Substitutions in an antibody Fv modelled against a Pseudomonas S1-like RNA-binding domain

The binder covers a patch of β-strands and an adjoining acidic loop on an S1-like domain-containing RNA-binding protein from Pseudomonas. The binder is an antibody Fv with chains VH and VL, and residues are numbered sequentially along each chain. All structures and binding changes come from structure prediction, and none is measured.

Target sequence, possibly one domain of the protein: MALVGRYNSLQIVKHTDFGLYLDGGADGEILLPNRYIPKDEPTEVEDWLNVFVYLDSEDKLIATTEKSKLQVGEFASLKVKD

Starting design: VH: EVQLVESGGGLVQPGGSLRLSCAASGFTSSNGFIHWVRQAPGKGLEWVAYISLDGVYTDYADSVKGRFTISADTSKNTAYLQMNSLRAEDTAVYYCSRRFTDPYTNQREEYWGQGTLVTVSS VL: DIQMTQSPSSLSASVGDRVTITCRASQAIYTRLAWYQQKPGKAPKLLIYAASRLQSGVPSRFSGSGSGTDFTLTISSLQPEDFATYYCQSEGGLQTFGQGTKVEIK

Predicted complex (target, then binder):
Amino acid sequence: MALVGRYNSLQIVKHTDFGLYLDGGADGEILLPNRYIPKDEPTEVEDWLNVFVYLDSEDKLIATTEKSKLQVGEFASLKVKD
Amino acid sequence: EVQLVESGGGLVQPGGSLRLSCAASGFTSSNGFIHWVRQAPGKGLEWVAYISLDGVYTDYADSVKGRFTISADTSKNTAYLQMNSLRAEDTAVYYCSRRFTDPYTNQREEYWGQGTLVTVSS
Amino acid sequence: DIQMTQSPSSLSASVGDRVTITCRASQAIYTRLAWYQQKPGKAPKLLIYAASRLQSGVPSRFSGSGSGTDFTLTISSLQPEDFATYYCQSEGGLQTFGQGTKVEIK
């Protein structure tokens, strides 16, 4: 089960034209869109990726590898950047 | 000791069917995938299909879609490849391979069976 | 479909030689490239994954390089046990193998 609003280590289970599908367990497969697929890491089926999971505009679970996403409970470091 | 053993190969006529088995033993991880890879005599390697060990995720090469079905029996640690509507070009040694990637180190482990020969001929 | 073209198709070399095998993908695959070794009557053995990452238990004389469409497997000093056929493979959804490169004793 994926933790929404957090980084999760999820296993790649399928490659498609739209991106990678990751195993969300009870949540089913979670899409990592093509633009977020790491270019310098292993991304074969069975490999693991550390991804931020959130809800898209249609309330579907979606993943990103963007490192700037704030996790639930991570708030003080962003304020310092100001 | 980790081991993969393929079985079920043999001689079959075009249009016939055959069921291959890939029996796994000695594995401690519950995660991973079983792949089938084939090699026609004197030719290179061709990926055929995969299945996750829990049987939930599968995919097939275009050359076999609609004719081959991959399945798993987790209670027996065995994957199966049901091959229907066999053609001469399906003649090959069929290997199963178990792939596993460690979720903490992302290091790959890859194990192969010895292969089983399928001959499709009149 | 991604097509993988290996070069050369075969080569003859002596123990101690430096051997280089190339693989070209028909479209960019970044670093999604594996190298396999296969001896007659045996299953393939993974040598390199993600273009340059050495698989555990593989001797350090094997190395891989490249990204995009052009990839190289190098054996820095050929050993008797290295006479085999080598395949590149695109990783990802379509796992296309190259045609193989046979390395023979000179």

In the starting model, VH lies over target Val13, Asp23 and the stretch from Glu44 to Trp48, while VL meets target Lys39 to Glu44. Each trial alters the working design, the best so far, and is compared with it.

Trial 1 makes VL p.Glu91Ala, after which the binder is predicted to bind tighter. This CDR-L3 glutamate packs against target Glu44, placing like charges together. Alanine keeps the contact without the charge. VH Arg108 gains a salt bridge to Glu44, while VL Gly92 loses its backbone hydrogen bond to that residue. Relief of charge repulsion plausibly explains the gain, and the variant becomes the working design.

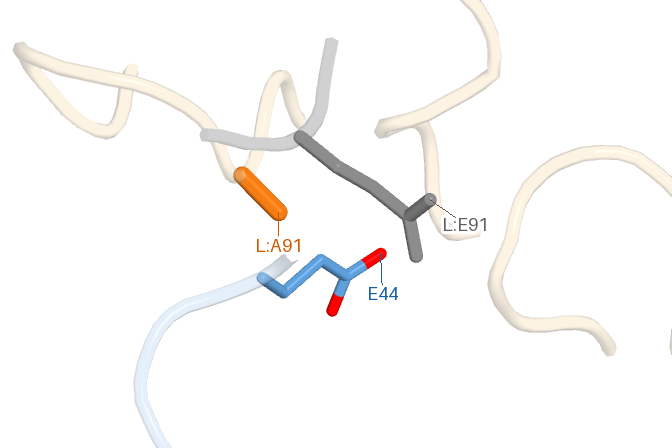
VL p.Glu91Ala beside target Glu44, with the old side chain in gray, the new one in orange and target residues in blue. These views use one predicted model apiece and draw its polar contacts as dashes; the description keeps to bonds found in a majority of the models.

Trial 2 combines VH p.Tyr50Leu/p.Tyr57Lys with VL p.Arg32Phe, and predicted binding moves sharply downward. In the working design, the CDR-H2 residue Tyr50 hydrogen-bonds to the backbone of target Val13 and packs on Val45. Its neighbour Tyr57 lies against target Val13, Asp23 and Glu29 and hydrogen-bonds to Asp23. Arg32, in CDR-L1, rests on target His15, Thr43 and Glu44 and hydrogen-bonds to Thr43. The variant cannot be placed reliably on the target, so its contacts are unknown and no single substitution can be blamed. It is discarded.

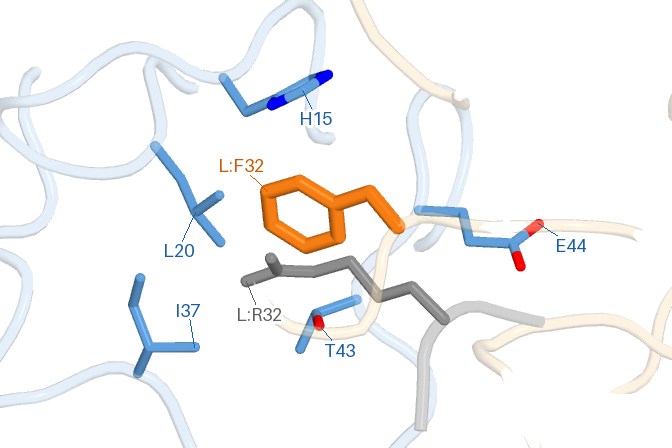
VL p.Arg32Phe with target His15, Leu20, Ile37, Thr43 and Glu44.

In trial 3, the VH p.Pro103Asn variant is expected to lose affinity. Both proline and asparagine at this CDR-H3 position pack against target Trp48, so the contacts do not explain the loss. A small polar amide may be a poorer partner for the indole ring than the nonpolar proline. Pro103 stays.

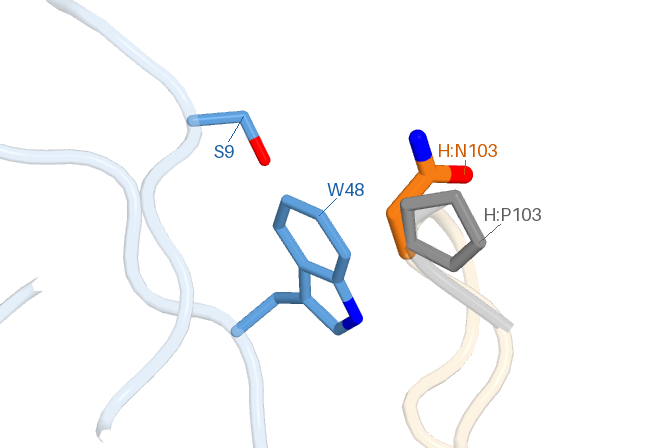
VH p.Pro103Asn with target Ser9 and Trp48.

After VH p.Phe33Trp and VL p.Gly92Ser/p.Gln95Tyr in trial 4, the modelled binding is tighter. In CDR-H1, tryptophan keeps the phenylalanine's packing on target Val13, Val45 and Glu46 and extends to Gln11. In CDR-L3, Ser92 only grazes target His15, as glycine does, and Tyr95 brushes target Val45 where glutamine has no stable contact. VH Tyr50 loses its hydrogen bond to the Val13 backbone, and VL Tyr30 stops packing on target Lys39. The broader ring at VH 33 is a plausible source of the gain, although this trial does not isolate it. All three substitutions are carried forward.

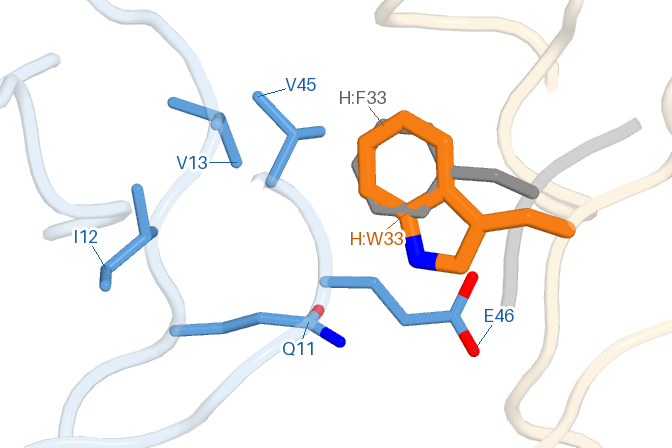
VH p.Phe33Trp with target Gln11, Ile12, Val13, Val45 and Glu46.

Trial 5 joins VH p.Asp102Thr to VL p.Ala91Arg/p.Tyr95Gln, with essentially no shift in predicted binding. Arg91 adds a salt bridge to target Glu44, Gln95 gives up the light contact with target Val45, and VH 102 in CDR-H3 remains at the fringe of target Trp48. VH Tyr104 now packs on target Ser9 and the VL Ala50 backbone hydrogen-bonds to Glu44, but VH Pro103 loses a backbone hydrogen bond to Ser9. Gains and losses may cancel, or the new salt bridge may add little. The working design is unchanged.

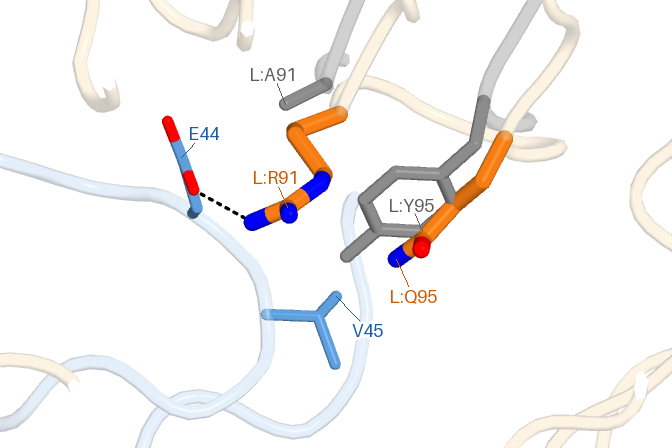
VL p.Ala91Arg/p.Tyr95Gln with target Glu44 and Val45.

The VH p.Pro103Met variant of trial 6 is expected to keep the affinity of the working design. Methionine preserves the backbone hydrogen bond to target Ser9 and the packing on Trp48, and also packs on Ser9. Set beside the asparagine result, obtained on an earlier working design, this suggests that nonpolar character matters more here than the proline ring itself. With no gain, proline is retained.

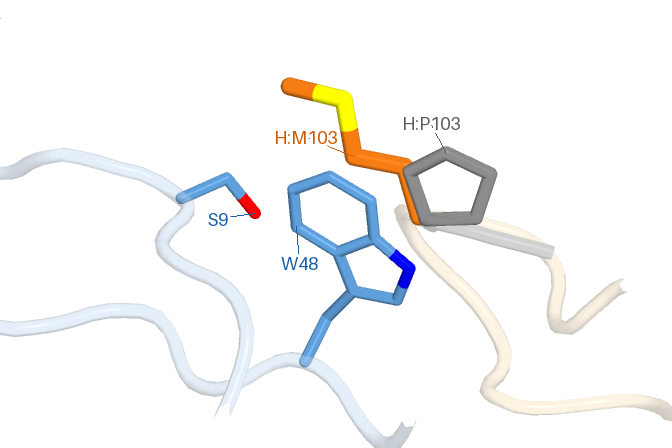
VH p.Pro103Met with target Ser9 and Trp48.

After VH p.Asn106Tyr and VL p.Tyr30Leu/p.Thr31Phe in trial 7, the binder is predicted to bind much as before. In CDR-H3, Tyr106 trades a hydrogen bond to the target Trp48 backbone for packing on that residue. In CDR-L1, Leu30 loses a marginal contact with target Ile37, while Phe31 lies against target Lys39, Glu41 and Pro42, where threonine only skims Glu44. VL Arg32 stops packing on target Thr43. The added aromatic surface brings no net benefit, and the set is not adopted.

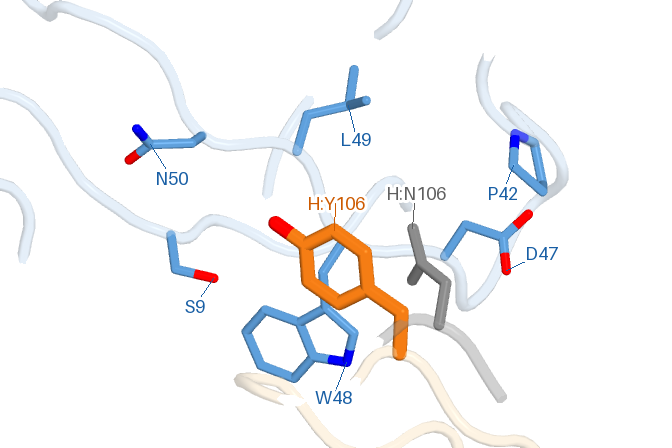
VH p.Asn106Tyr with target Ser9, Pro42, Asp47, Trp48, Leu49 and Asn50.

Trial 8 combines VH p.Ser30Asn/p.Val56Lys with VL p.Tyr30Ile, and predicted binding moves upward. Val56 in CDR-H2 has no lasting contact with the target, whereas lysine reaches target Asp23 and forms a salt bridge. VH 30 in CDR-H1 stays clear of the target, and VL Ile30 drops the tyrosine's faint contact with target Ile37. The salt bridge is the likeliest contributor, perhaps also because the lysine offsets VH Asp54, which lies close to Asp23, but it is not tested alone. All three substitutions enter the working design.

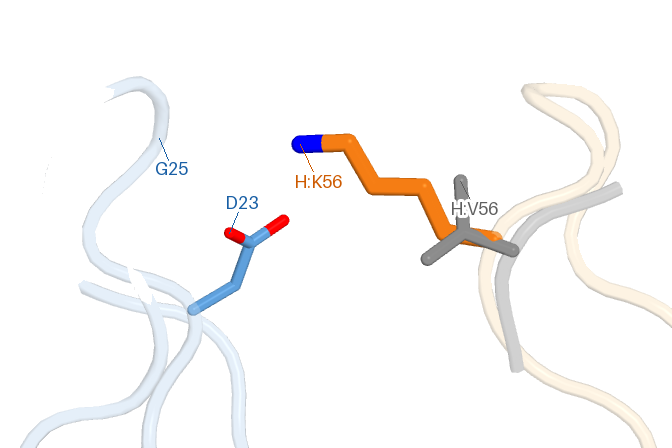
VH p.Val56Lys with target Asp23 and Gly25.

In trial 9, the VL p.Arg32Lys variant is expected to lose much of its affinity. Arginine packs on target His15 and Glu44 and hydrogen-bonds to both the backbone and the side chain of Thr43. Lysine lies against all three residues but forms no hydrogen bond to Thr43. Since the charge is conserved, the loss suggests a need for the flat guanidinium group and its spread of donors. Arginine is kept.

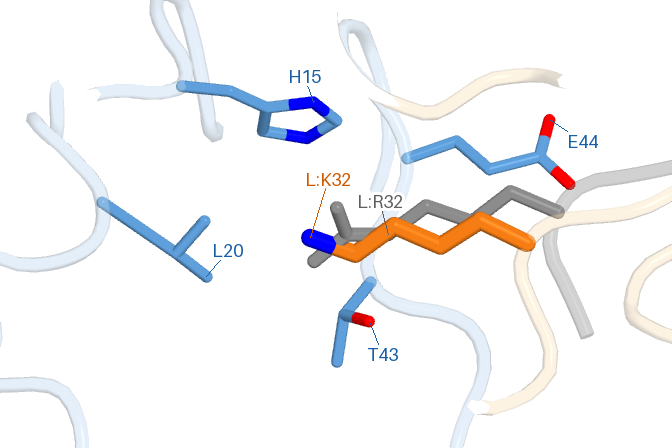
VL p.Arg32Lys with target His15, Leu20, Thr43 and Glu44.

After VL p.Arg32Tyr in trial 10, the modelled binding is looser, though the drop is smaller than with lysine. Tyrosine packs on target His15, Thr43 and Glu44 and retains a hydrogen bond to the Thr43 side chain. The bond to the Thr43 backbone is lost, as is the packing of VL Ala50 on target Pro42. A flat side chain with a hydroxyl appears to replace part of what arginine supplies. The working design stands.

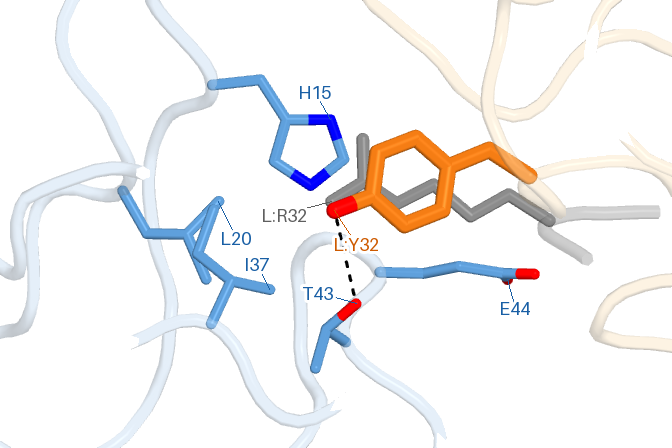
VL p.Arg32Tyr with target His15, Leu20, Ile37, Thr43 and Glu44.

Trial 11 brings together VH p.Trp33Tyr/p.Tyr57Arg and VL p.Tyr95Pro, and predicted binding moves downward. Tyr33 keeps only target Glu46 among the tryptophan's partners, leaving Gln11, Val13 and Val45. Arg57 still packs on target Val13 and replaces the tyrosine's hydrogen bond to Asp23 with salt bridges to Asp23 and Glu29, but VH Lys56 loses its own bridge to Asp23. Pro95 loses the light contacts with target Val45 and Glu46. The new charge pairs seem not to repay the lost packing, and the two basic residues may compete for Asp23. The set is dropped.

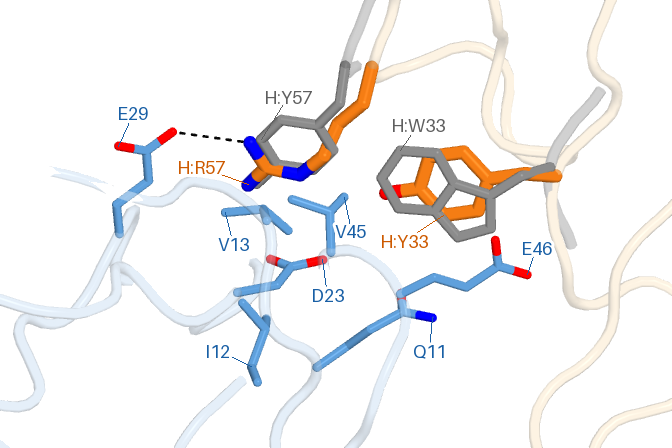
VH p.Trp33Tyr/p.Tyr57Arg with target Gln11, Ile12, Val13, Asp23, Glu29, Val45 and Glu46.

In trial 12, the variant carrying VH p.Tyr57Ala and VL p.Arg32His/p.Tyr95Met is expected to suffer a large loss of affinity. Ala57 touches target Val13 but no longer engages Asp23, and the VH Lys56 salt bridge to Asp23 also disappears. His32 preserves the packing and the hydrogen bonds to target Thr43, while Met95 just grazes target Val45. VH Tyr50 regains its contacts with target Val13 and Val45, VH Thr101 packs on target Glu46, and VH Pro103 loses its bond to target Ser9. Release of Asp23 is a plausible cause, although histidine's lack of a fixed positive charge may contribute. None of these substitutions is kept.

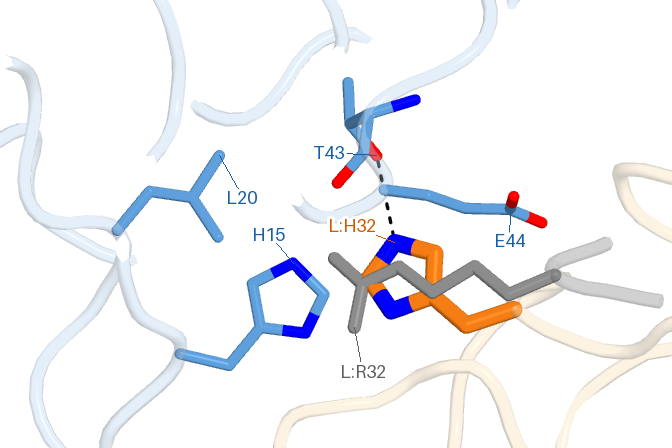
VL p.Arg32His with target His15, Leu20, Thr43 and Glu44.

After VL p.Tyr95Asn in trial 13, the binder is predicted to bind about as before. Tyrosine only brushes target Val45 and Glu46, and asparagine makes no persistent contact. Those light contacts therefore appear dispensable. With no gain, Tyr95 remains.

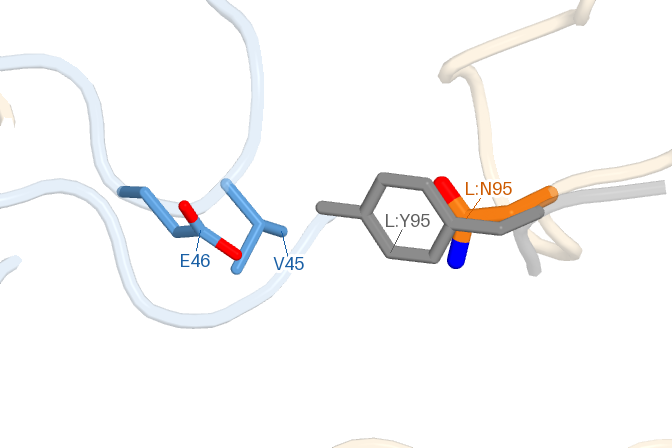
VL p.Tyr95Asn with target Val45 and Glu46.

Trial 14 makes VL p.Tyr95Ala, and predicted binding moves downward. Alanine loses the same marginal contacts with target Val45 and Glu46 as asparagine, so the contacts do not account for the difference. A side chain larger than alanine may help support CDR-L3 or its packing against VH. Tyrosine is again retained.

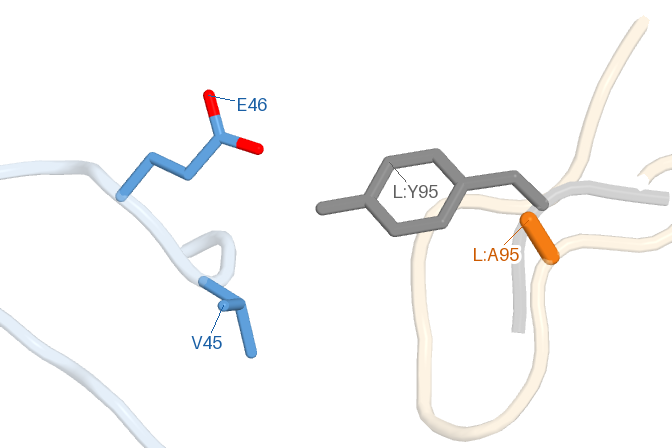
VL p.Tyr95Ala with target Val45 and Glu46.

In trial 15, the variant with VH p.Thr101Ala/p.Pro103Gly and VL p.Ala91Leu is expected to lose affinity heavily. The CDR-H3 backbone keeps its hydrogen bonds to target Trp48 and Ser9, but neither Ala101 nor Gly103 packs on Trp48 as the original residues do. Leu91 contacts target Glu44 as alanine does, and VH His35 loses its hydrogen bond to target Glu46. Uncovering Trp48 and loosening the loop with glycine could explain the loss, but the substitutions are not tested separately. The variant is discarded.

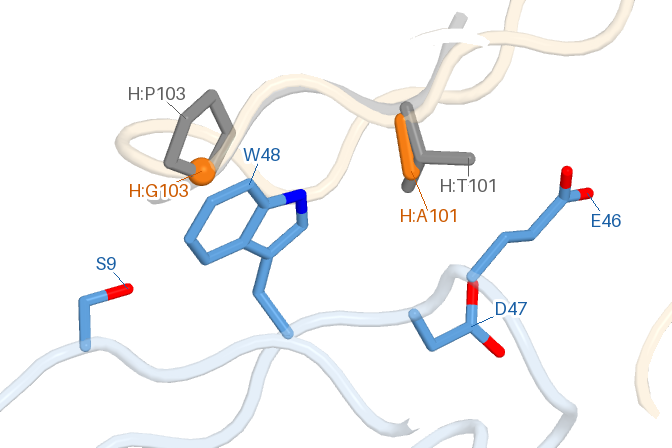
VH p.Thr101Ala/p.Pro103Gly with target Ser9, Glu46, Asp47 and Trp48.

The best design overall is the one from trial 8, carrying VH p.Ser30Asn/p.Phe33Trp/p.Val56Lys and VL p.Tyr30Ile/p.Glu91Ala/p.Gly92Ser/p.Gln95Tyr. It is predicted to bind far better than the starting design, with moderate confidence in the modelled interface.

Final design: VH: EVQLVESGGGLVQPGGSLRLSCAASGFTSNNGWIHWVRQAPGKGLEWVAYISLDGKYTDYADSVKGRFTISADTSKNTAYLQMNSLRAEDTAVYYCSRRFTDPYTNQREEYWGQGTLVTVSS VL: DIQMTQSPSSLSASVGDRVTITCRASQAIITRLAWYQQKPGKAPKLLIYAASRLQSGVPSRFSGSGSGTDFTLTISSLQPEDFATYYCQSASGLYTFGQGTKVEIK

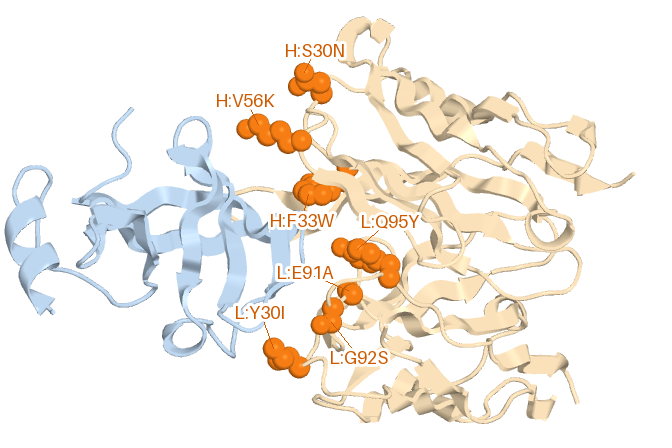
The whole final complex, with the target in pale blue, the binder in pale orange and side chains that differ from the start as orange spheres.

The predictions favor a binder that meets this target's acidic residues with basic or hydrogen-bonding side chains and covers the nonpolar surface between them. The clearest single-substitution evidence supports arginine at VL 32, bonded to target Thr43, and removal of the acid at VL 91, opposite target Glu44. Combined substitutions point to tryptophan at VH 33 over target Gln11, Val13, Val45 and Glu46, and to lysine at VH 56 with tyrosine at VH 57 around target Asp23. Target Trp48 appears best served by side-chain packing from threonine at VH 101 and a nonpolar proline or methionine at VH 103. VH His35 and Arg108, never varied, supply polar partners for target Glu46 and for Glu44 and Asp47, respectively.

The predictions disfavor lysine or tyrosine at VL 32, asparagine at VH 103, alanine at VL 95, and combinations that strip side chains away from target Asp23 or Trp48. Additional salt bridges or aromatic contacts bring no predicted gain in the variants where they come at the cost of these established interactions.